Improving a minibinder against a DUF2262 protein, step by step

The target is a DUF2262 domain-containing protein from Myroides.

Target sequence: MKVGLKDFRGSDYDEDILEMDYCFGQQEINICMYCSVEETEEVLREVNQLLVQLEQYDSQAKKHIAEELYLVYSRGIERLSEQQFLSDLNLLSLCFTGHQNVEFSYEGGAYFGSHILSIELIEGKFDRHVAMNG

Starting binder sequence: MLLVDFEPLSPDRLRVEIHDLDDRVTRIYQVHPRTGEILAYRELDADGVQIGDLDTVPYTVRPRRARDDEEGRPFYFVTERPQ

No experiment stands behind the structures or binding outcomes described here; all are computed predictions.

The D22Y variant is predicted to bind the target better than the starting design. D22, in a binder loop, hydrogen bonds to target H129 but holds its negative charge near target E68. Tyrosine still rests against H129, and it hydrogen bonds to E68 and to the target backbone at R128 and V130. Trading a repulsion for hydrogen bonds plausibly helps here. This variant becomes the working design.

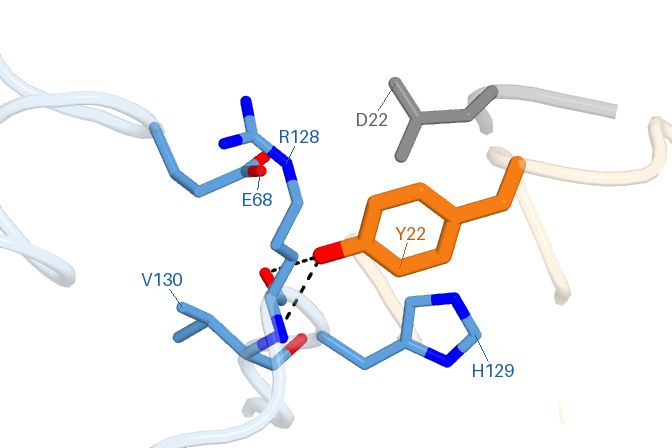
D22Y beside target E68, R128, H129 and V130, with the old side chain gray, the new one orange and target residues blue. Dashes in these pictures mark polar contacts in a single prediction; the text follows the consensus of the predictions, so the two can differ.

F75Q and F77V, both in binder strand 6, likely give a better binder than the working design, by prediction. Q75 gives up the phenylalanine's contacts with target I116, N133 and G134 for a hydrogen bond to the backbone of S114. V77 keeps target I116 and adds E103 and N133. Smaller side chains may let the strand settle closer, though neither mutation is tested alone. Both are carried forward.

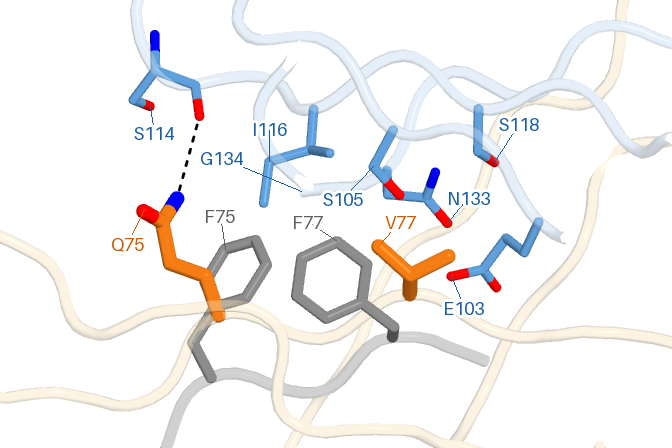
F75Q and F77V with target E103, S114, I116, N133 and G134.

The next step makes two changes, V4H and R64S, and the predicted outcome is a large decline in binding. In strand 1, H4 keeps the backbone pairing with target M132 and G134 and adds a hydrogen bond to N133. In strand 5, the short S64 loses the arginine's salt bridge to target E103, hydrogen bond to S93 and contact with C95. That loss, the bulkier ring at position 4, or both may be responsible. Neither mutation is kept.

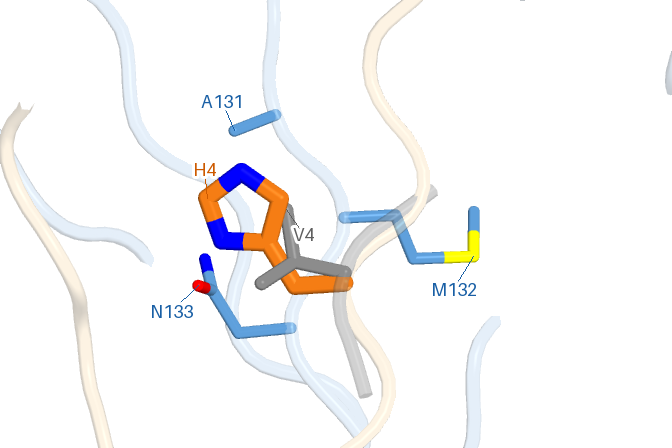
V4H next to target A131, M132 and N133.

The Y22R and Q75F variant is expected to bind worse than the working design. R22 forms a salt bridge with target E68 but lacks the tyrosine's hydrogen bonds to the target backbone. F75 recovers its original contacts and lets go of target S114. Pairing opposite charges is apparently not enough to offset the other changes, and the working design stands.

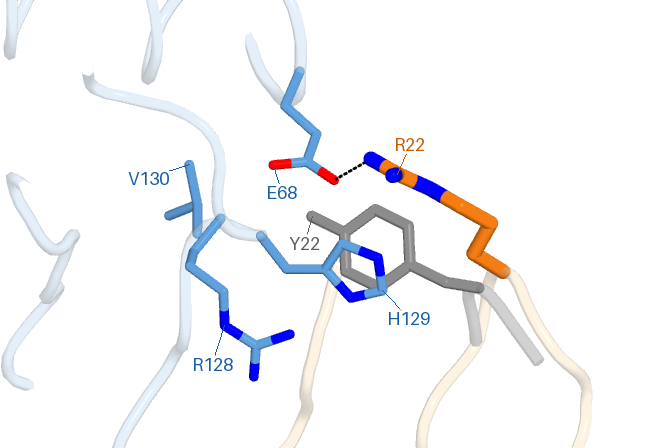
Y22R among target E68, R128, H129 and V130.

V78H in strand 6 gives what is modelled as a poorer binder. The valine only grazes target E103 and N133, whereas histidine hydrogen bonds to N133. Meanwhile, binder Y22 loses its bonds to the backbone of target R128 and V130, which suggests that a local gain can be paid for elsewhere in the interface. V78 stays.

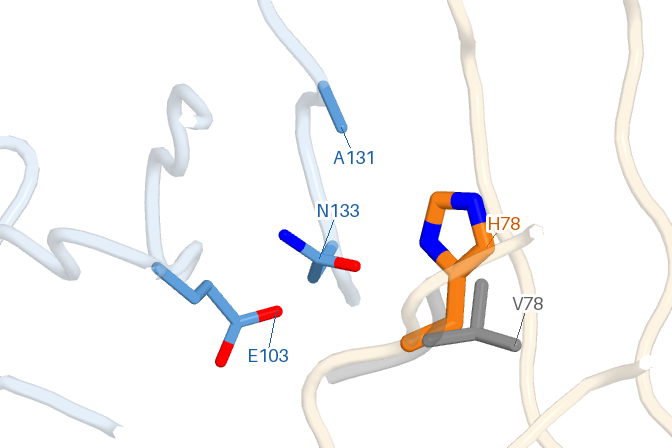
V78H near target E103, A131 and N133.

With R65A in strand 5, the computed outcome is about no change in binding. Alanine touches target Y13 as arginine does, so the long, charged side chain seems dispensable here. Binder D68 and P74 pick up contacts with the same tyrosine, while binder V77 loses target E103. The working design keeps R65.

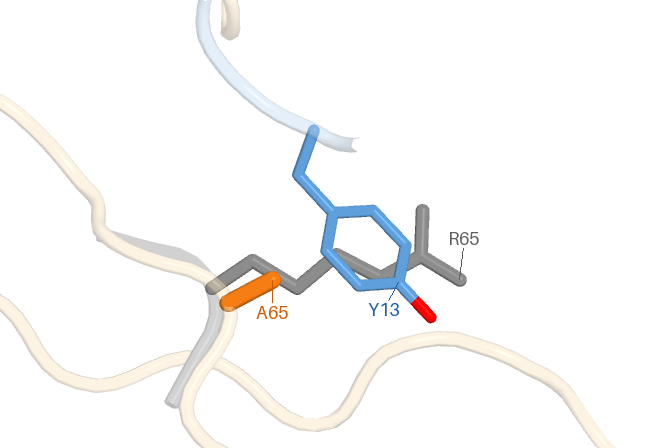
R65A beside target Y13.

The R62W and R81N variant is predicted to bind far worse. In strand 5, W62 stays against target Y34 and also reaches T97. In strand 6, N81 hydrogen bonds to target T97 but gives up the arginine's salt bridge with E120. Losing that charge pair is a plausible cost, although the bulky tryptophan may contribute. Both mutations are dropped.

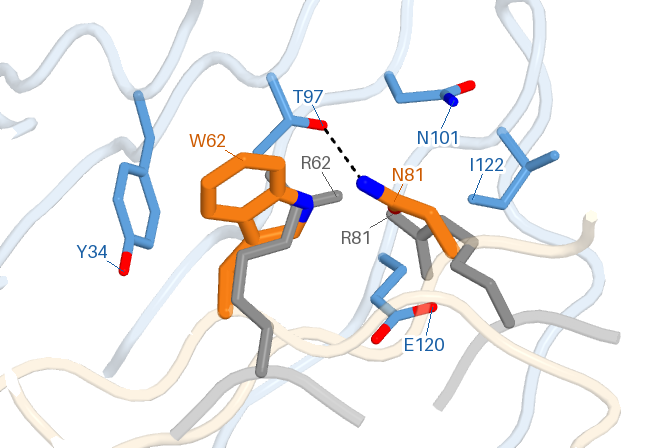
R62W and R81N with target Y34, T97, N101, E120 and I122.

M1V and R67H together yield a likely poorer binder in the prediction. At the binder's N-terminus, valine keeps target L69 and V130 but no longer reaches M132. In strand 5, R67 has a salt bridge to target E107, a hydrogen bond to the S114 backbone and contact with I116; histidine merely brushes Y13. Shorter reach at either site could explain the decline, and neither mutation is retained.

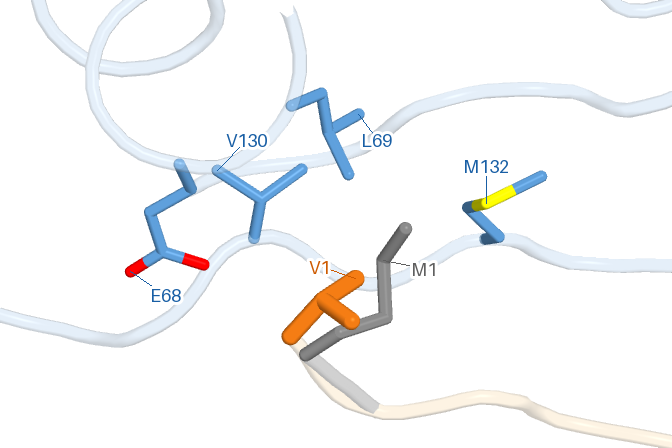
M1V near target E68, L69, V130 and M132.

Three changes come together, R64H, A66I and T79N, and the predicted outcome is an improvement. H64 replaces the salt bridge to target E103 with a hydrogen bond and remains against C95. In strand 5, I66 leans on target I116, which alanine hardly reaches. In strand 6, N79 preserves the threonine's hydrogen bond to target E103 and adds close contact with E103 and E120. A snugger fit against the target's strands may be the shared benefit. All three enter the working design.

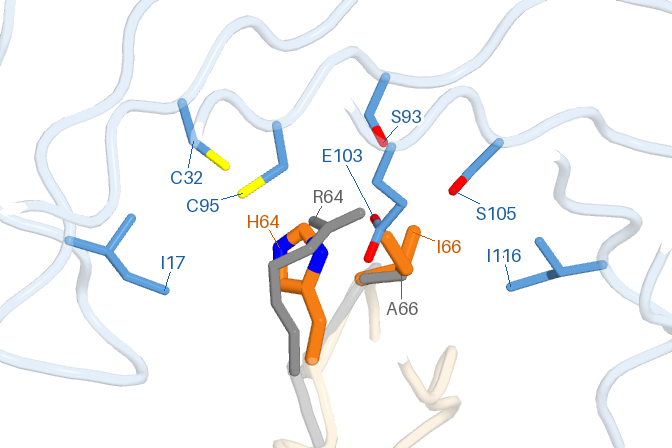
R64H and A66I facing target S93, C95, E103 and I116.

The variant with F6Y, Y22D and H64R is expected to bind about as well as the working design. In strand 1, the ring at position 6 shifts from target N133 to G134. D22 again sits near the like charge of target E68, while R64 regains its salt bridge to target E103 and hydrogen bond to S93. The contacts do not settle why undoing the earlier gain at position 22 carries no net cost; the other mutations may compensate. The working design is unchanged.

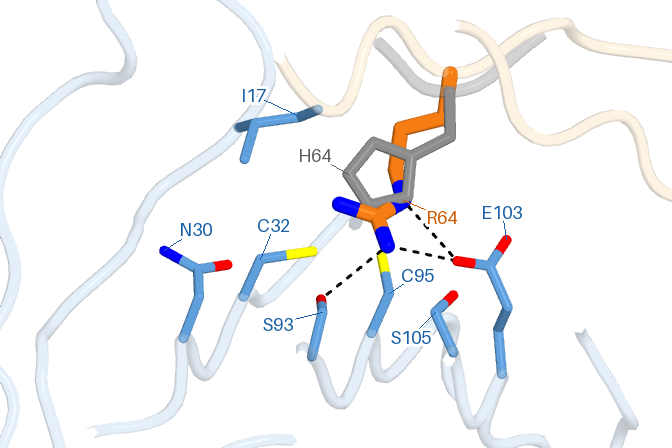
H64R with target I17, C32, S93, C95 and E103.

V4Y alone gives a much poorer binder, by prediction. The backbone still pairs with target M132 and G134, but the side chain now lies against A131 instead of N133. Binder L2 loses target A131, and binder Y22 loses target E68. A large ring here seems to displace its neighbours, a reading that also fits the earlier variant containing V4H. V4 stays.

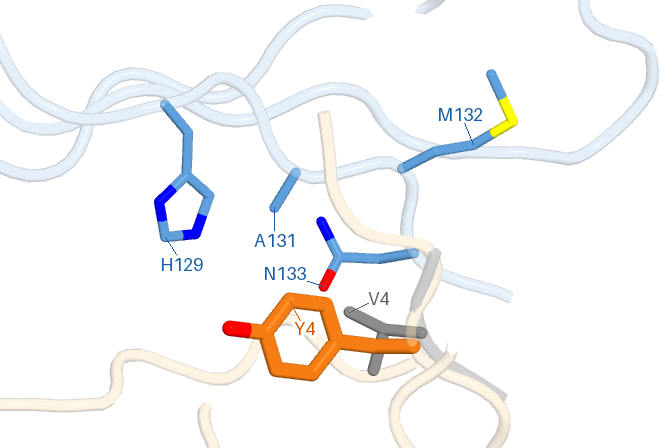
V4Y alongside target H129, A131, M132 and N133.

The binder next takes L3W and H64L, and computed binding falls steeply. In strand 1, W3 contacts target M132 just as leucine does. L64 touches target Y34, C95 and E103 but cannot hydrogen bond to the glutamate, which may prefer a polar partner. The tryptophan may also disturb its surroundings, since binder M1, L2 and Y22 all lose contacts. Neither mutation goes forward.

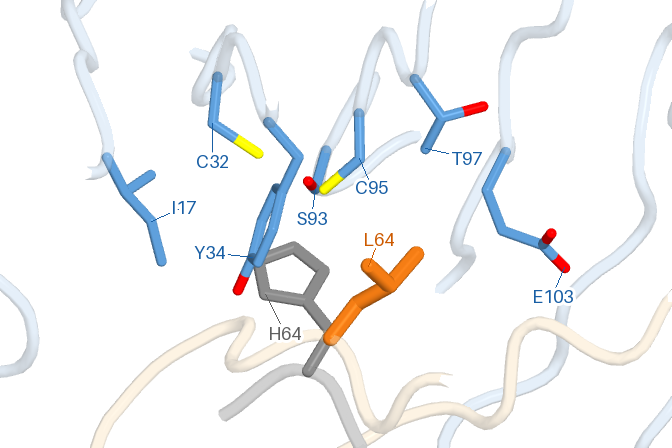
H64L among target Y34, C95 and E103.

The L2F and V77L variant is predicted to bind far worse. In strand 1, F2 maintains the backbone bonds to target V130 and M132 and adds contact with H129. L77 loses the valine's contact with target S118, and binder H64 comes away from target E103. The longer leucine may crowd this patch, though its effect cannot be separated from that of F2. Both are set aside.

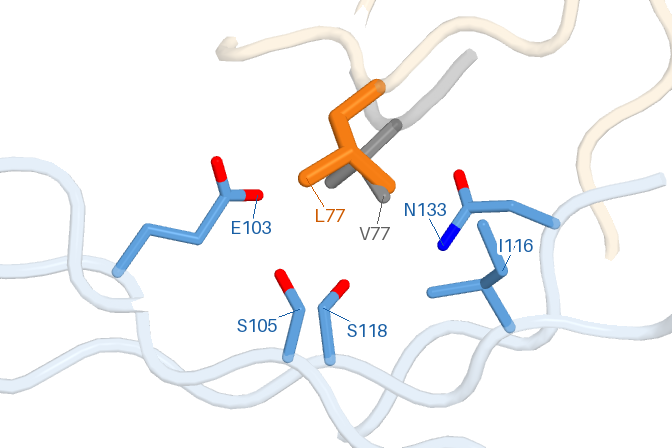
V77L with target E103, I116, S118 and N133.

R65V, D68E and R81N make a binder that is modelled as poorer than the working design. In strand 5, V65 and the binder's new E68 both stay against target Y13, the glutamate adding a hydrogen bond. N81 scarcely reaches target N101 and E120, and the salt bridge is gone. As in the earlier step with R81N, the missing charge pair is a reasonable suspect. None of the three is kept.

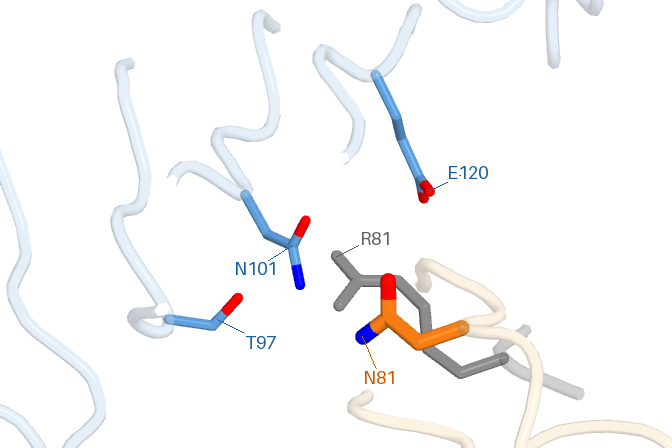
R81N near target T97, N101 and E120.

F6Y and I66V are made together, and the predicted outcome for binding is an improvement. Y6 lies against target G134, where phenylalanine touches N133. V66 holds on to target I116 and also meets L92, so a compact branched side chain may suit this hydrophobic patch. The contact changes are modest and do not show which mutation matters more. Both join the working design.

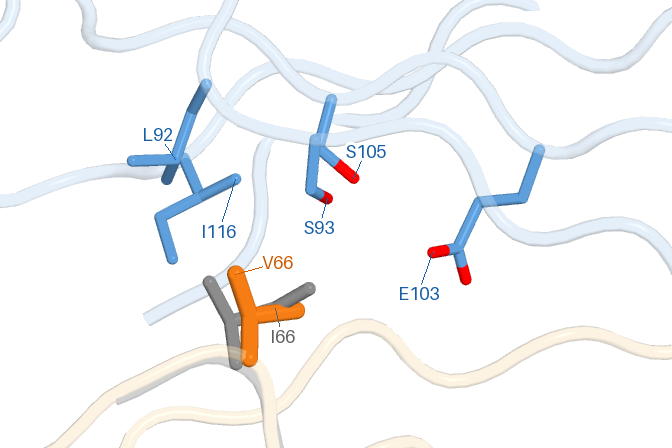
I66V with target L92, S93, E103, S105 and I116.

The L2I and V77L variant is expected to bind far worse. I2 reproduces the leucine's backbone bonds and its contact with target A131. L77 again loses target S118, binder H64 again parts from target E103, and binder V66 loses target I116. Seeing this pattern with two different residues at position 2 strengthens the case against V77L without isolating it. The working design stands.

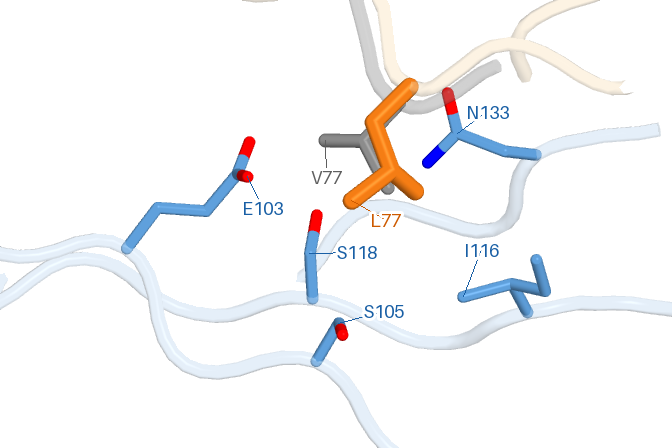
V77L facing target E103, S105, I116, S118 and N133.

M1E and L3Q give a likely poorer binder, as computed. Locally little is lost: E1 still touches target L69 and M132, and Q3 still touches M132. Binder Y22, however, loses its hold on target E68 and the R128 backbone. Polar side chains may be a poor match for this hydrophobic surface even when they reach it. Neither is carried forward.

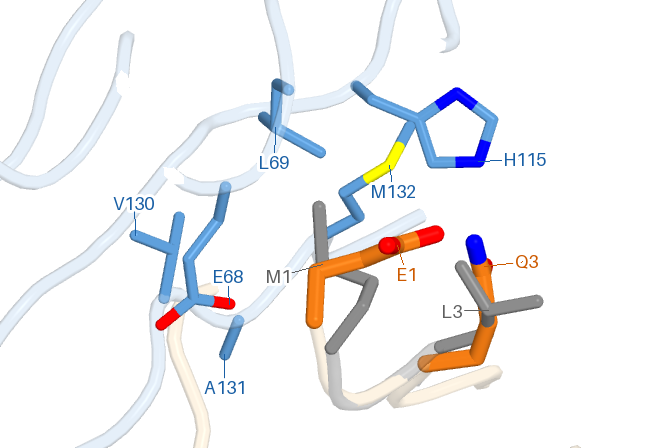
M1E and L3Q beside target E68, L69, V130 and M132.

The binder receives R65E, R67Y and R81L, and the predicted outcome is a large decline. In the working design, R65 touches target Y13, while R67 and R81 form salt bridges with target E107 and E120. The variant cannot be placed reliably on the target, so its contacts are unknown. Removing three positive charges and adding a negative one plausibly works against this acidic surface. The mutations are not kept.

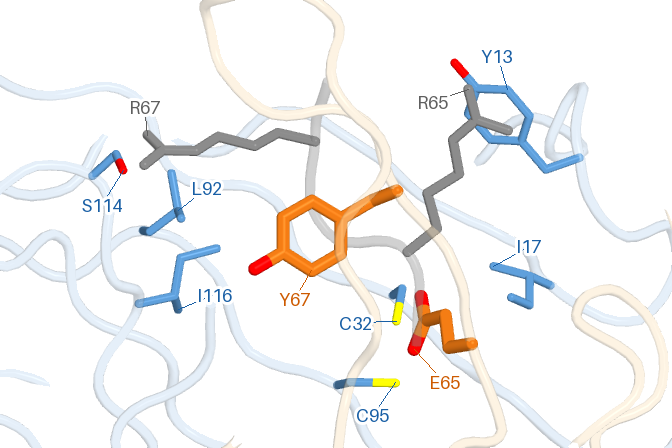
R65E and R67Y, with the variant laid onto the earlier design's pose, near target Y13, L92, S114 and I116.

The best design overall carries F6Y, D22Y, R64H, A66V, F75Q, F77V and T79N. It is predicted to bind far better than the start, with a confidently modelled interface.

Final binder sequence: MLLVDYEPLSPDRLRVEIHDLYDRVTRIYQVHPRTGEILAYRELDADGVQIGDLDTVPYTVRPHRVRDDEEGRPQYVVNERPQ

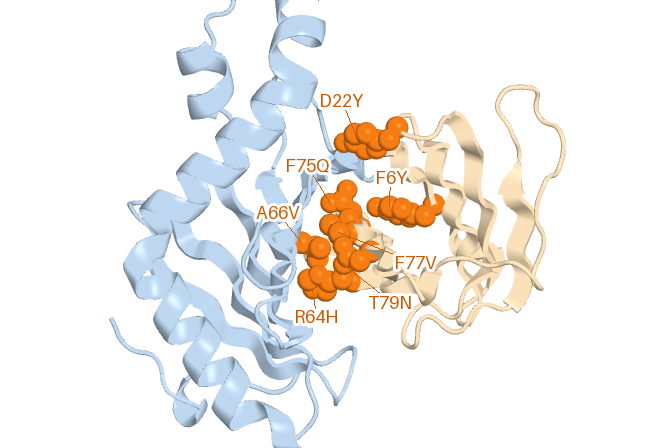
The final complex, with the target pale blue, the binder pale orange and side chains that differ from the start as orange spheres.

The predictions favor a binder whose first strand pairs, through the backbone of L2 and V4, with target V130, M132 and G134. Position 4 does best with a small side chain, and positions 1 and 3 appear to suit hydrophobic ones against target L69 and M132. Tyrosine at binder position 22 links target E68 to the nearby backbone and helps on its own, although aspartate is tolerated in one combination.

Across the target's strands, the favored binders have a hydrogen bond donor at 64 and at 79 for target E103, compact valines at 66 and 77 against target I116, and arginines at 67 and 81 for target E107 and E120. Binder position 65 tolerates alanine. Most of these preferences are inferred from mutations made in groups.

The predictions argue against rings at binder position 4 and histidine at 78 and, less directly, against leucine at 77, serine or leucine at 64, and removal of the arginines at 67 and 81. They favor side chains that add a contact while leaving the rest of the interface seated.